# Substitutions in a minibinder against a winged helix protein

The starting design is a 90-residue minibinder that lays two helices against a winged helix DNA-binding domain-containing protein from Enterobacterales.

Target sequence: MRLSAIQKDVMFVLVDLTERKKINNPIRAMKLLGMLNSIRVTPIAASNFRTSCHTLTKHGLLIGFRDNRSLQLSFTLSETGRRLASQIYKLRTGMEY

Starting design: MSKKEKIEKLKKILEDAIDELEELFHELEKAGVDPTKKERRKMAKQAHKLKALIESGSGEVKDVKRAIKKFLKKQRKKLEKKLKKLKKKQ

Structure prediction before any mutation:
């Protein structure tokens, strides 16, 4: 499966947060977008980010959670997504976590 | 169209509408206006009523789509009006 640059970035940040920094709760979608845009030269439009995360979810690489009270959407890596994101992490940093 | 396919189609339309509204809430928060928990909860209650309608399987597809569209339009107008006011204040 081929991943877009946005999709690779999403998976990289999520694996960094969950496995390296030990943040085990789902990450709010708009916070994740903000983190991605802090490291990118050209910001990602919210609509493109939403589409990319939906595609990752459809492929079973992300798990989405919508809070019933606030309607805020959050994501975590699936087990399959975690393994693929670990490969992306190693390729980019030269390290394992 | 089967009942299951109808429900899934309508659920997707509602989820897309909610995502658009969440983007607007985020814009308000970035502009320094924290949408109250009360406003998010009010919108969530309306969305849950639509979800319950969809899951019941009653009602025609086009009538339920129209109800979702009306919900989105009303909430978007409300949030965009708030954003406009903030930009005027500077």
């Amino acid at each position: 499966m081929r991943l877009s640059a946005i999709q690779k970035d999403v998976m990289f940040v999520l694996v960094d947060l969950t496995e390296r920094k030990k943040i085990n709760n789902p990450i709010r979608a708009m916070k994740l977008l903000g983190m991605l845009n802090s490291i990118r030269v050209t910001p990602i439009a919210a609509s493109n980010f939403r589409t990319s995360c939906h595609t990752l979810t459809k492929h079973g690489l992300l798990i989405g959670f919508r809070d019933n009270r606030s309607l805020q959407l959050s994501f975590t890596l699936s087990e399959t997504g975690r393994r693929l994101a670990s490969q992306i992490y190693k390729l980019r940093t030269g390290m394992e976590y | 169209m089967s009942k299951k396919e109808k429900i899934e189609k309508l659920k997707k339309i509602l989820e897309d509408a909610i995502d658009e509204l969440e983007e607007l809430f985020h814009e308000l928060e970035k502009a320094g206006v924290d949408p109250t928990k009360k406003e998010r909860r009010k919108m969530a209650k309306q969305a849950h009523k639509l979800k319950a309608l969809i899951e019941s399987g009653s009602g025609e597809v086009k009538d339920v789509k129209r109800a979702i569209k009306k919900f989105l339009k009303k909430q978007r107008k409300k949030l965009e009006k708030k954003l406009k006011k903030l930009k005027k204040k500077q």

All structures and outcomes here are computed, so each verdict reflects a predicted interface rather than a measured affinity.

Binder helix 1 presents an acidic face. Glu15, Asp19 and Glu22 form salt bridges with target Arg66, and Glu23 pairs with target Arg50. Ile18 rests against target Arg66 and Leu71, and His26 against target Met30. Helix 2 follows the target segment from Asn68 to Gln72: binder Arg40 and His48 hydrogen-bond to its backbone, while binder Met43 and Ala44 meet target Leu71.

Each mutant is made from and compared with the reference, the best design so far.

## H26Y

His26, which lies against target Met30, becomes tyrosine. Predicted affinity is higher, and this mutant becomes the reference. Tyr26 keeps the methionine contact, and binder Glu22 gains a salt bridge with target Arg28. The larger ring probably covers the nonpolar methionine better.

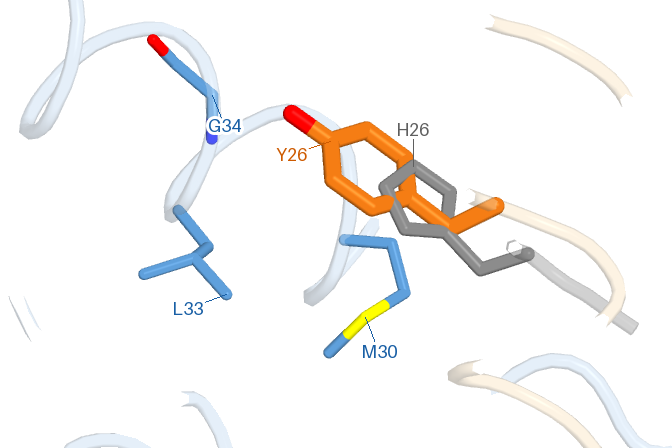
H26Y beside target Met30, Leu33 and Gly34, with the old side chain gray, the new one orange and target residues blue. In every panel, a dashed line is a polar contact in that particular model; only those that persist from model to model count as bonds in the text.

## Y26W

Tryptophan replaces Tyr26 over target Met30. The calculation finds little difference, so tyrosine stays. The indole also reaches target Arg28 and Lys31, but tyrosine apparently supplies enough aromatic surface already.

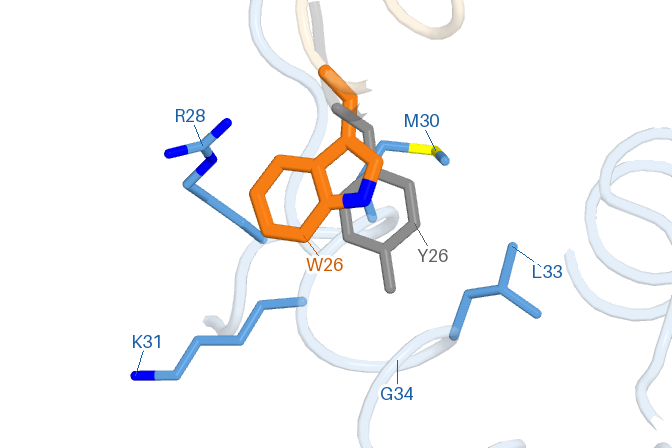
Y26W with target Arg28, Met30, Lys31, Leu33 and Gly34.

## D19E, R40Y and H48N

In the reference, Asp19 pairs with target Arg66 and touches target Arg50. Arg40 lies against target Ser70 and Gln72, and His48 hydrogen-bonds to the backbone of target Asn68. Together, the substitutions are predicted to weaken binding and are dropped.

Glu19 moves its salt bridge to target Arg50 and hydrogen-bonds to target His54. Tyr40 touches only target Ser70, Asn48 retains the backbone bond, and binder Met43 leaves target Leu71. Lost packing may outweigh the new polar contacts, though no single substitution can be blamed.

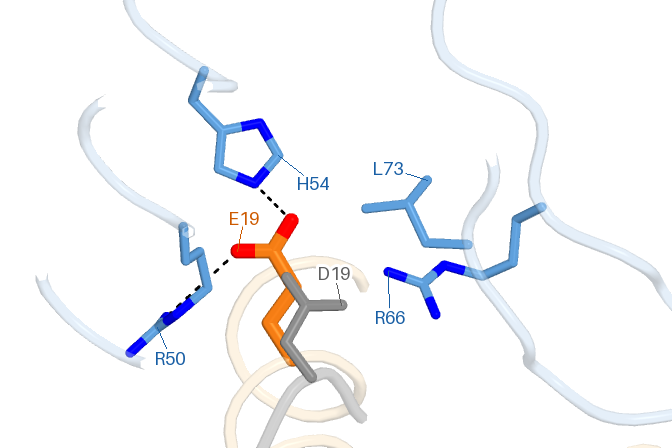
D19E with target Arg50, His54, Arg66 and Leu73.

## E15Y

Glu15, a salt-bridge partner of target Arg66, becomes tyrosine. The substitution is favored by the calculation and joins H26Y in the reference.

Tyr15 lies against the same arginine, whose flat guanidinium group is a plausible partner for an aromatic ring. Farther along helix 1, Tyr26 gains contact with target Leu33 and a hydrogen bond to target Asn37. Binder Glu22 now hydrogen-bonds to target Gln72, while salt bridges to target Arg28 disappear. Some of the benefit may therefore come from the helix settling differently.

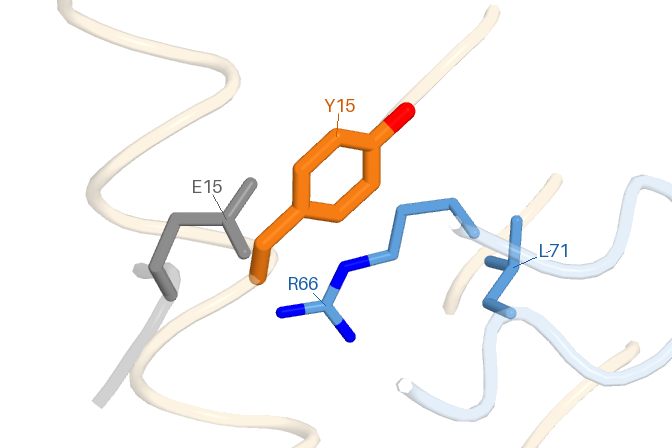
E15Y with target Arg66 and Leu71.

## H48N

His48 now hydrogen-bonds to the backbone of target Asn68 and Arg69 and touches target Leu71. With asparagine in its place, predicted affinity is essentially unchanged, and the reference stands. Asn48 keeps the contacts with target Arg69 and Leu71, suggesting that an amide can do much the same job as the imidazole.

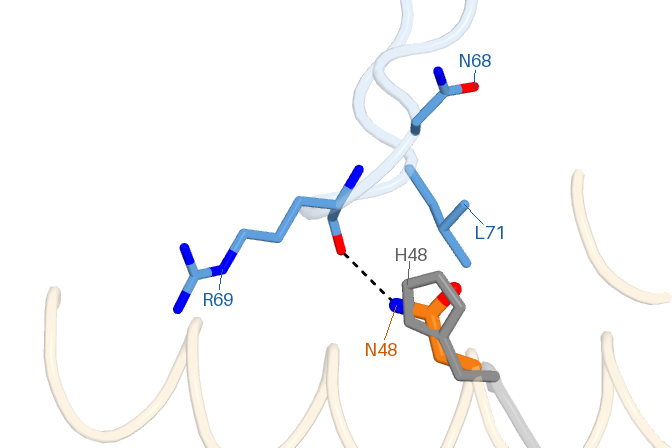
H48N with target Asn68, Arg69 and Leu71.

## L53I

Leu53 on helix 2, which has no consistent contact with the target, becomes isoleucine. The calculation treats the two alike, and leucine is retained. Ile53 also stays clear of the target, which probably explains the indifference.

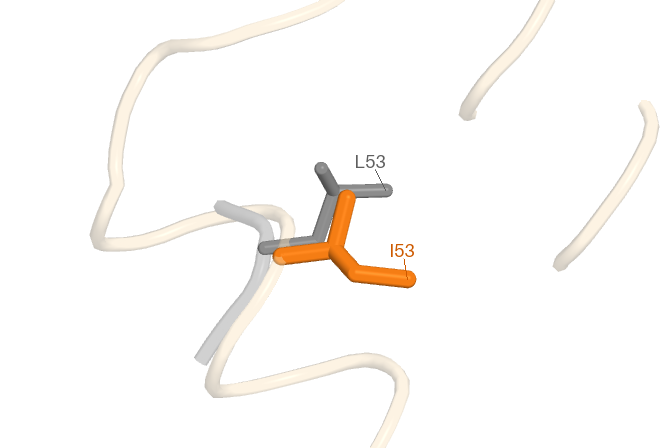
L53I, with no target residue near enough to draw.

## Y15F

This substitution removes the hydroxyl from Tyr15, the ring against target Arg66. Predicted binding holds steady, so the reference keeps tyrosine. Phe15 makes the same contact, implying that the ring matters more than its hydroxyl.

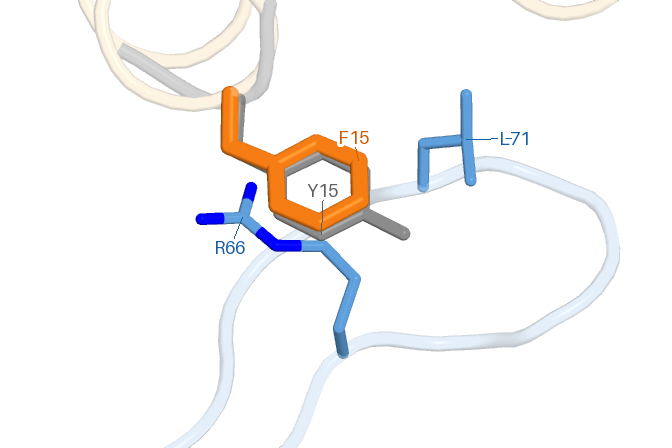
Y15F with target Arg66 and Leu71.

## A47I

Ala47 on helix 2 only grazes target Leu71. When it becomes isoleucine, predicted affinity is much lower, and the mutant is discarded. Ile47 makes fuller contact with that leucine, but binder His48 loses its own. The branched side chain may crowd the target loop and displace a useful neighbor.

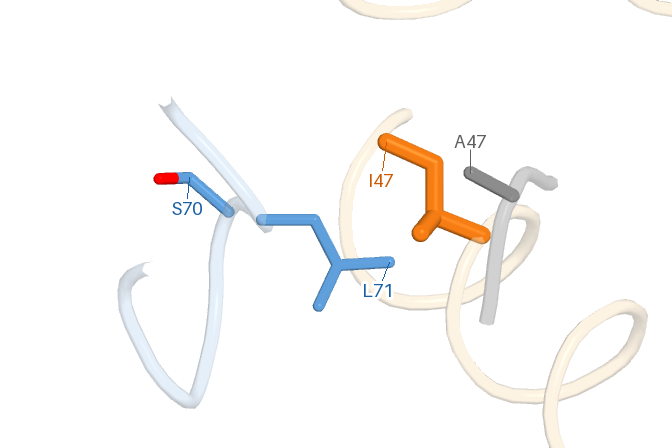
A47I with target Ser70 and Leu71.

## Y15L, I18Y and H48S

Tyr15 meets target Arg66, Ile18 meets target Leu71, and His48 hydrogen-bonds to the target loop's backbone. Replacing all three is strongly disfavored by the calculation, and none of the substitutions is kept.

Leu15 still touches target Arg66, and Tyr18 adds a backbone hydrogen bond to target Ser70, but Ser48 scarcely reaches the loop. The missing ring at 15, extra bulk at 18 and shorter reach at 48 could each contribute.

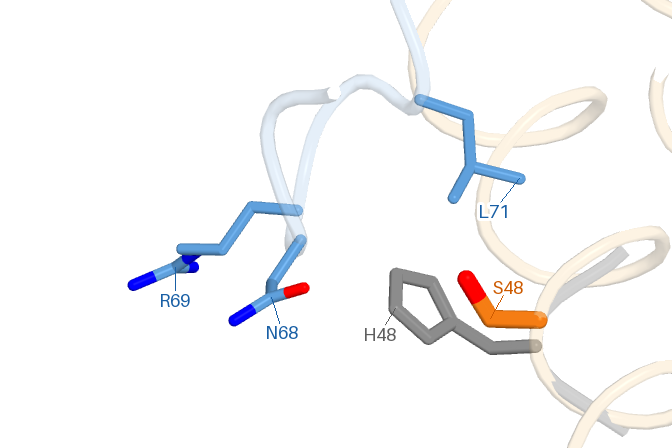
H48S with target Asn68, Arg69 and Leu71.

## D19A, E22R and A44Q

Asp19 pairs with target Arg66, Glu22 hydrogen-bonds to target Gln72, and Ala44 brushes target Arg69 and Ser70. This mutant is predicted to weaken binding greatly and is set aside.

The calculation cannot place it reliably on the target, so its contacts are unknown. Removing two acids and adding a positive charge near an arginine-rich surface is a plausible cause, as is crowding at position 44.

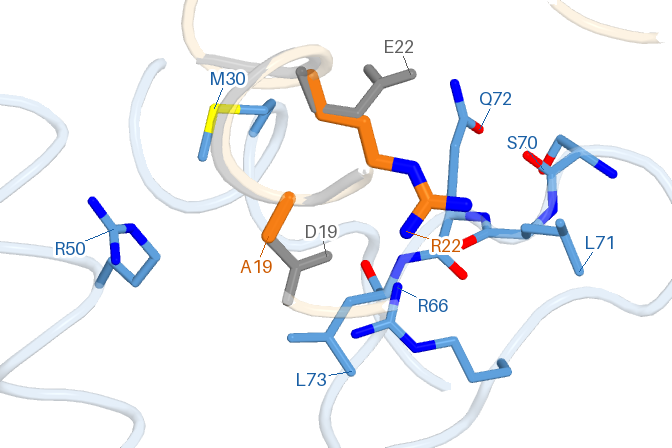
E22R and D19A, with the mutant laid onto the reference pose, beside target Met30, Arg50, Arg66, Ser70, Leu71, Gln72 and Leu73.

## I18V

Ile18, in contact with target Leu71, is shortened to valine. The predicted effect is neutral, and isoleucine remains. Val18 still reaches the leucine, so the extra carbon seems dispensable.

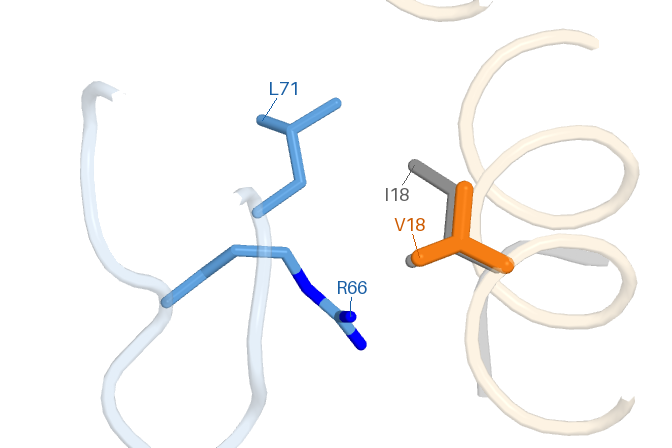
I18V with target Arg66 and Leu71.

## Y26D

Tyr26 covers target Met30, Leu33 and Gly34 and hydrogen-bonds to target Asn37. Aspartate here lowers predicted affinity and is not adopted. Asp26 touches only the methionine. A short, charged side chain is probably a poor cover for this largely nonpolar stretch of helix.

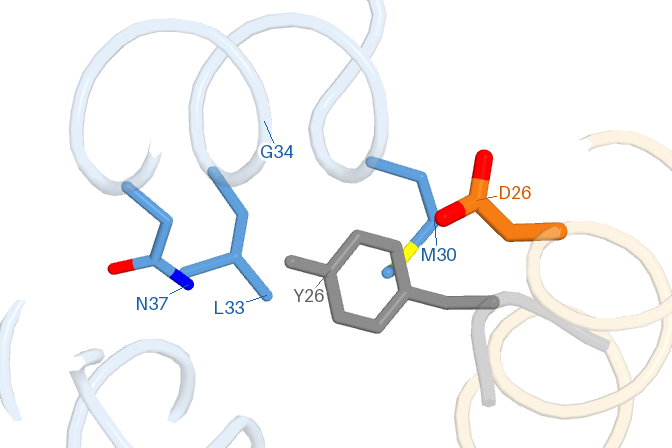
Y26D with target Met30, Leu33, Gly34 and Asn37.

## E20R, E22D and H48N

Glu20 has no lasting target contact, Glu22 hydrogen-bonds to target Gln72, and His48 holds the backbone of target Asn68 and Arg69. The combination is predicted to strengthen binding, and all three substitutions enter the reference.

The contacts do not readily explain why. Arg20 sits near the like charge of target Arg50, and Asp22 only skims target Met30 and Gln72. Asn48 bonds to the backbone of target Arg69, while binder Ala44 gains contact with target Ser70. H48N alone makes little difference, so the gain presumably involves one or both of its companions.

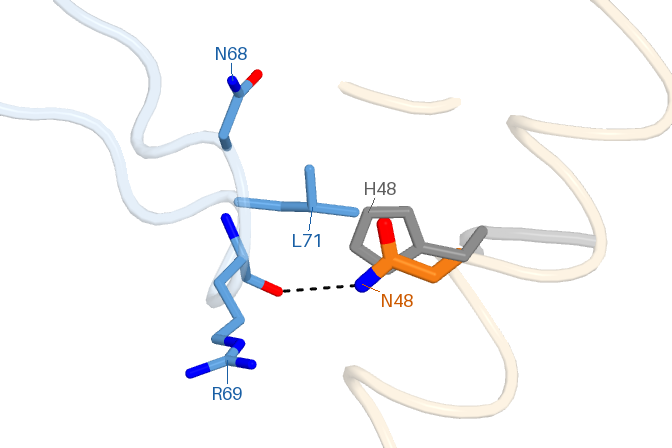
H48N with target Asn68, Arg69 and Leu71.

## D22I, A44S and N48Y

Asp22 lies just within reach of target Met30 and Gln72, Ala44 rests on target Ser70, and Asn48 bonds to the backbone of target Arg69. Predicted affinity falls sharply for this mutant, leaving the reference as it is.

Ile22 makes closer contact with target Met30 and Gln72, but Ser44 and Tyr48 hardly engage the loop, and the backbone bond is gone. A looser fit along the loop is a likely cause, although the substitutions cannot be separated.

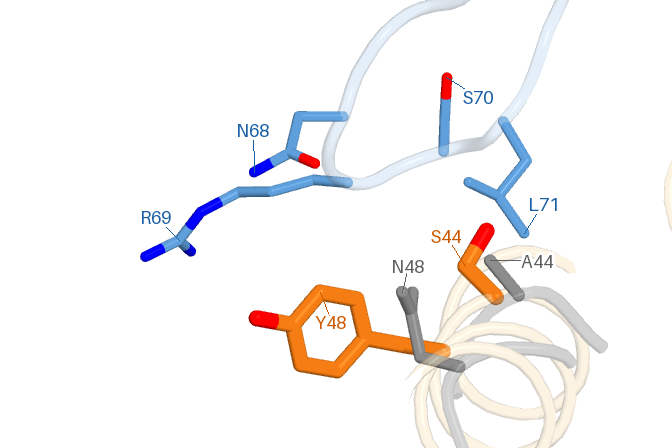
N48Y and A44S with target Asn68, Arg69, Ser70 and Leu71.

## Y15Q

Glutamine replaces Tyr15 against target Arg66. The calculation strongly disfavors it, and tyrosine stays.

Gln15 still touches the arginine, yet binder Tyr26 loses target Leu33, Gly34 and Asn37. Binder Arg40 and Arg41 also approach the like charges of target Arg28 and Arg69, respectively. The ring at 15 appears to help seat the whole of helix 1.

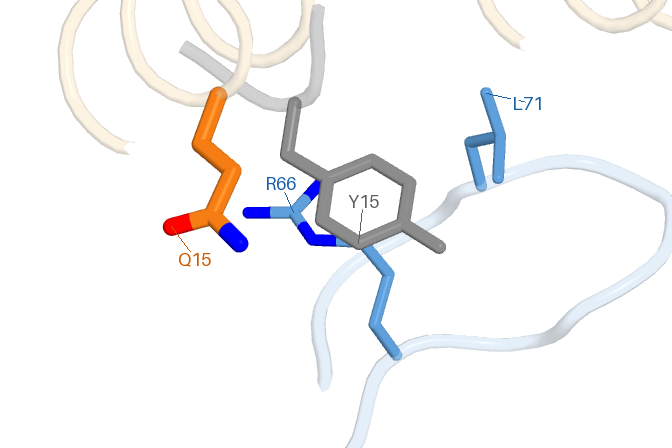
Y15Q with target Arg66 and Leu71.

## Y15Q, Q46E and N48H

Tyr15 lies on target Arg66, Gln46 has no regular target partner, and Asn48 contacts target Arg69 and Leu71. Predicted affinity is lower, though the drop is smaller than with Y15Q alone, and the mutant is not kept.

Gln15 makes only glancing contact, Glu46 stays off the target, and His48 bonds to the backbone of target Asn68. Binder Tyr26 again loses target Leu33, Gly34 and Asn37. Q46E, N48H or both may partly offset the missing ring.

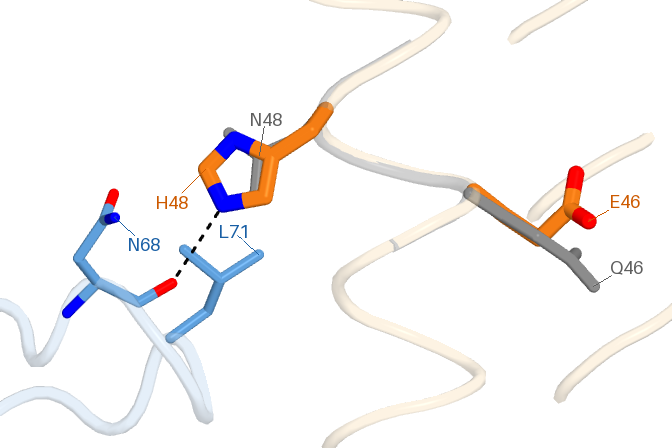
N48H and Q46E, with the reference binder laid onto the new pose, beside target Asn68 and Leu71.

## Y15R

Tyr15, the partner of target Arg66, becomes arginine. This substitution is predicted to weaken binding and is not carried forward.

Arg15 lies against target His54 instead, perhaps repelled by target Arg66. Binder Asp16 gains a salt bridge with target Arg50, but binder Lys12 nears target Lys58, and Tyr26 slips off target Leu33 and Gly34. Once more, position 15 seems to influence packing several turns away.

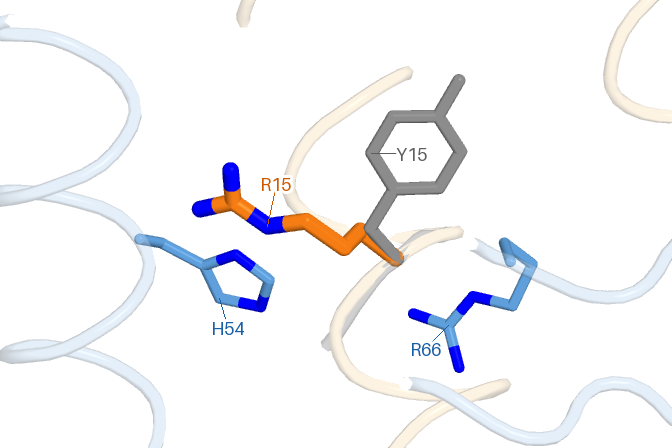
Y15R, with the reference binder laid onto the new pose, beside target His54 and Arg66.

## The final design: E15Y, E20R, E22D, H26Y and H48N

The best design overall carries these five substitutions. Its predicted affinity is much higher than that of the starting design, and its interface is modelled with confidence.

Final sequence: MSKKEKIEKLKKILYDAIDRLDELFYELEKAGVDPTKKERRKMAKQANKLKALIESGSGEVKDVKRAIKKFLKKQRKKLEKKLKKLKKKQ

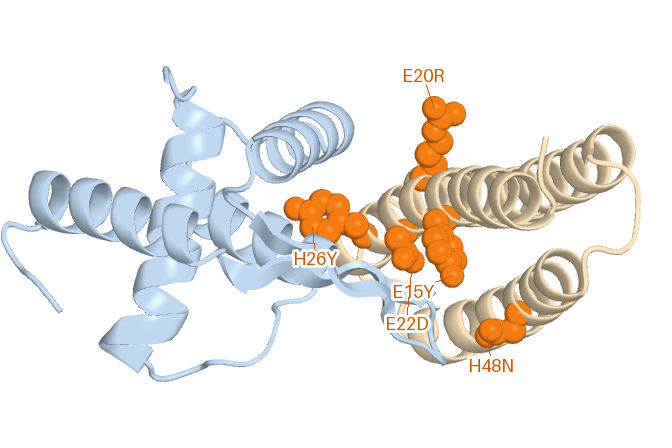
The whole final complex, with the target pale blue, the binder pale orange and side chains that differ from the start as orange spheres.

## What this target wants from a binder

The predictions favor two aromatic anchors on helix 1. Position 15 takes tyrosine or phenylalanine against target Arg66, in preference to glutamate, glutamine or arginine. Position 26 takes tyrosine or tryptophan over target Met30, in preference to histidine or aspartate. Between them, isoleucine or valine at 18 meets target Leu71. Binder Asp19 and Glu23 pair with target Arg66 and Arg50, respectively, although neither acid is tested alone.

On helix 2, the favored designs keep alanine at 44 and 47, with Arg40 and either asparagine or histidine at 48 hydrogen-bonding to the target loop's backbone. The predictions argue against isoleucine's bulk at 47. Less directly, since the evidence comes from combined substitutions, they also argue against giving up the backbone bond at 48 or stripping the acids from positions 19 and 22.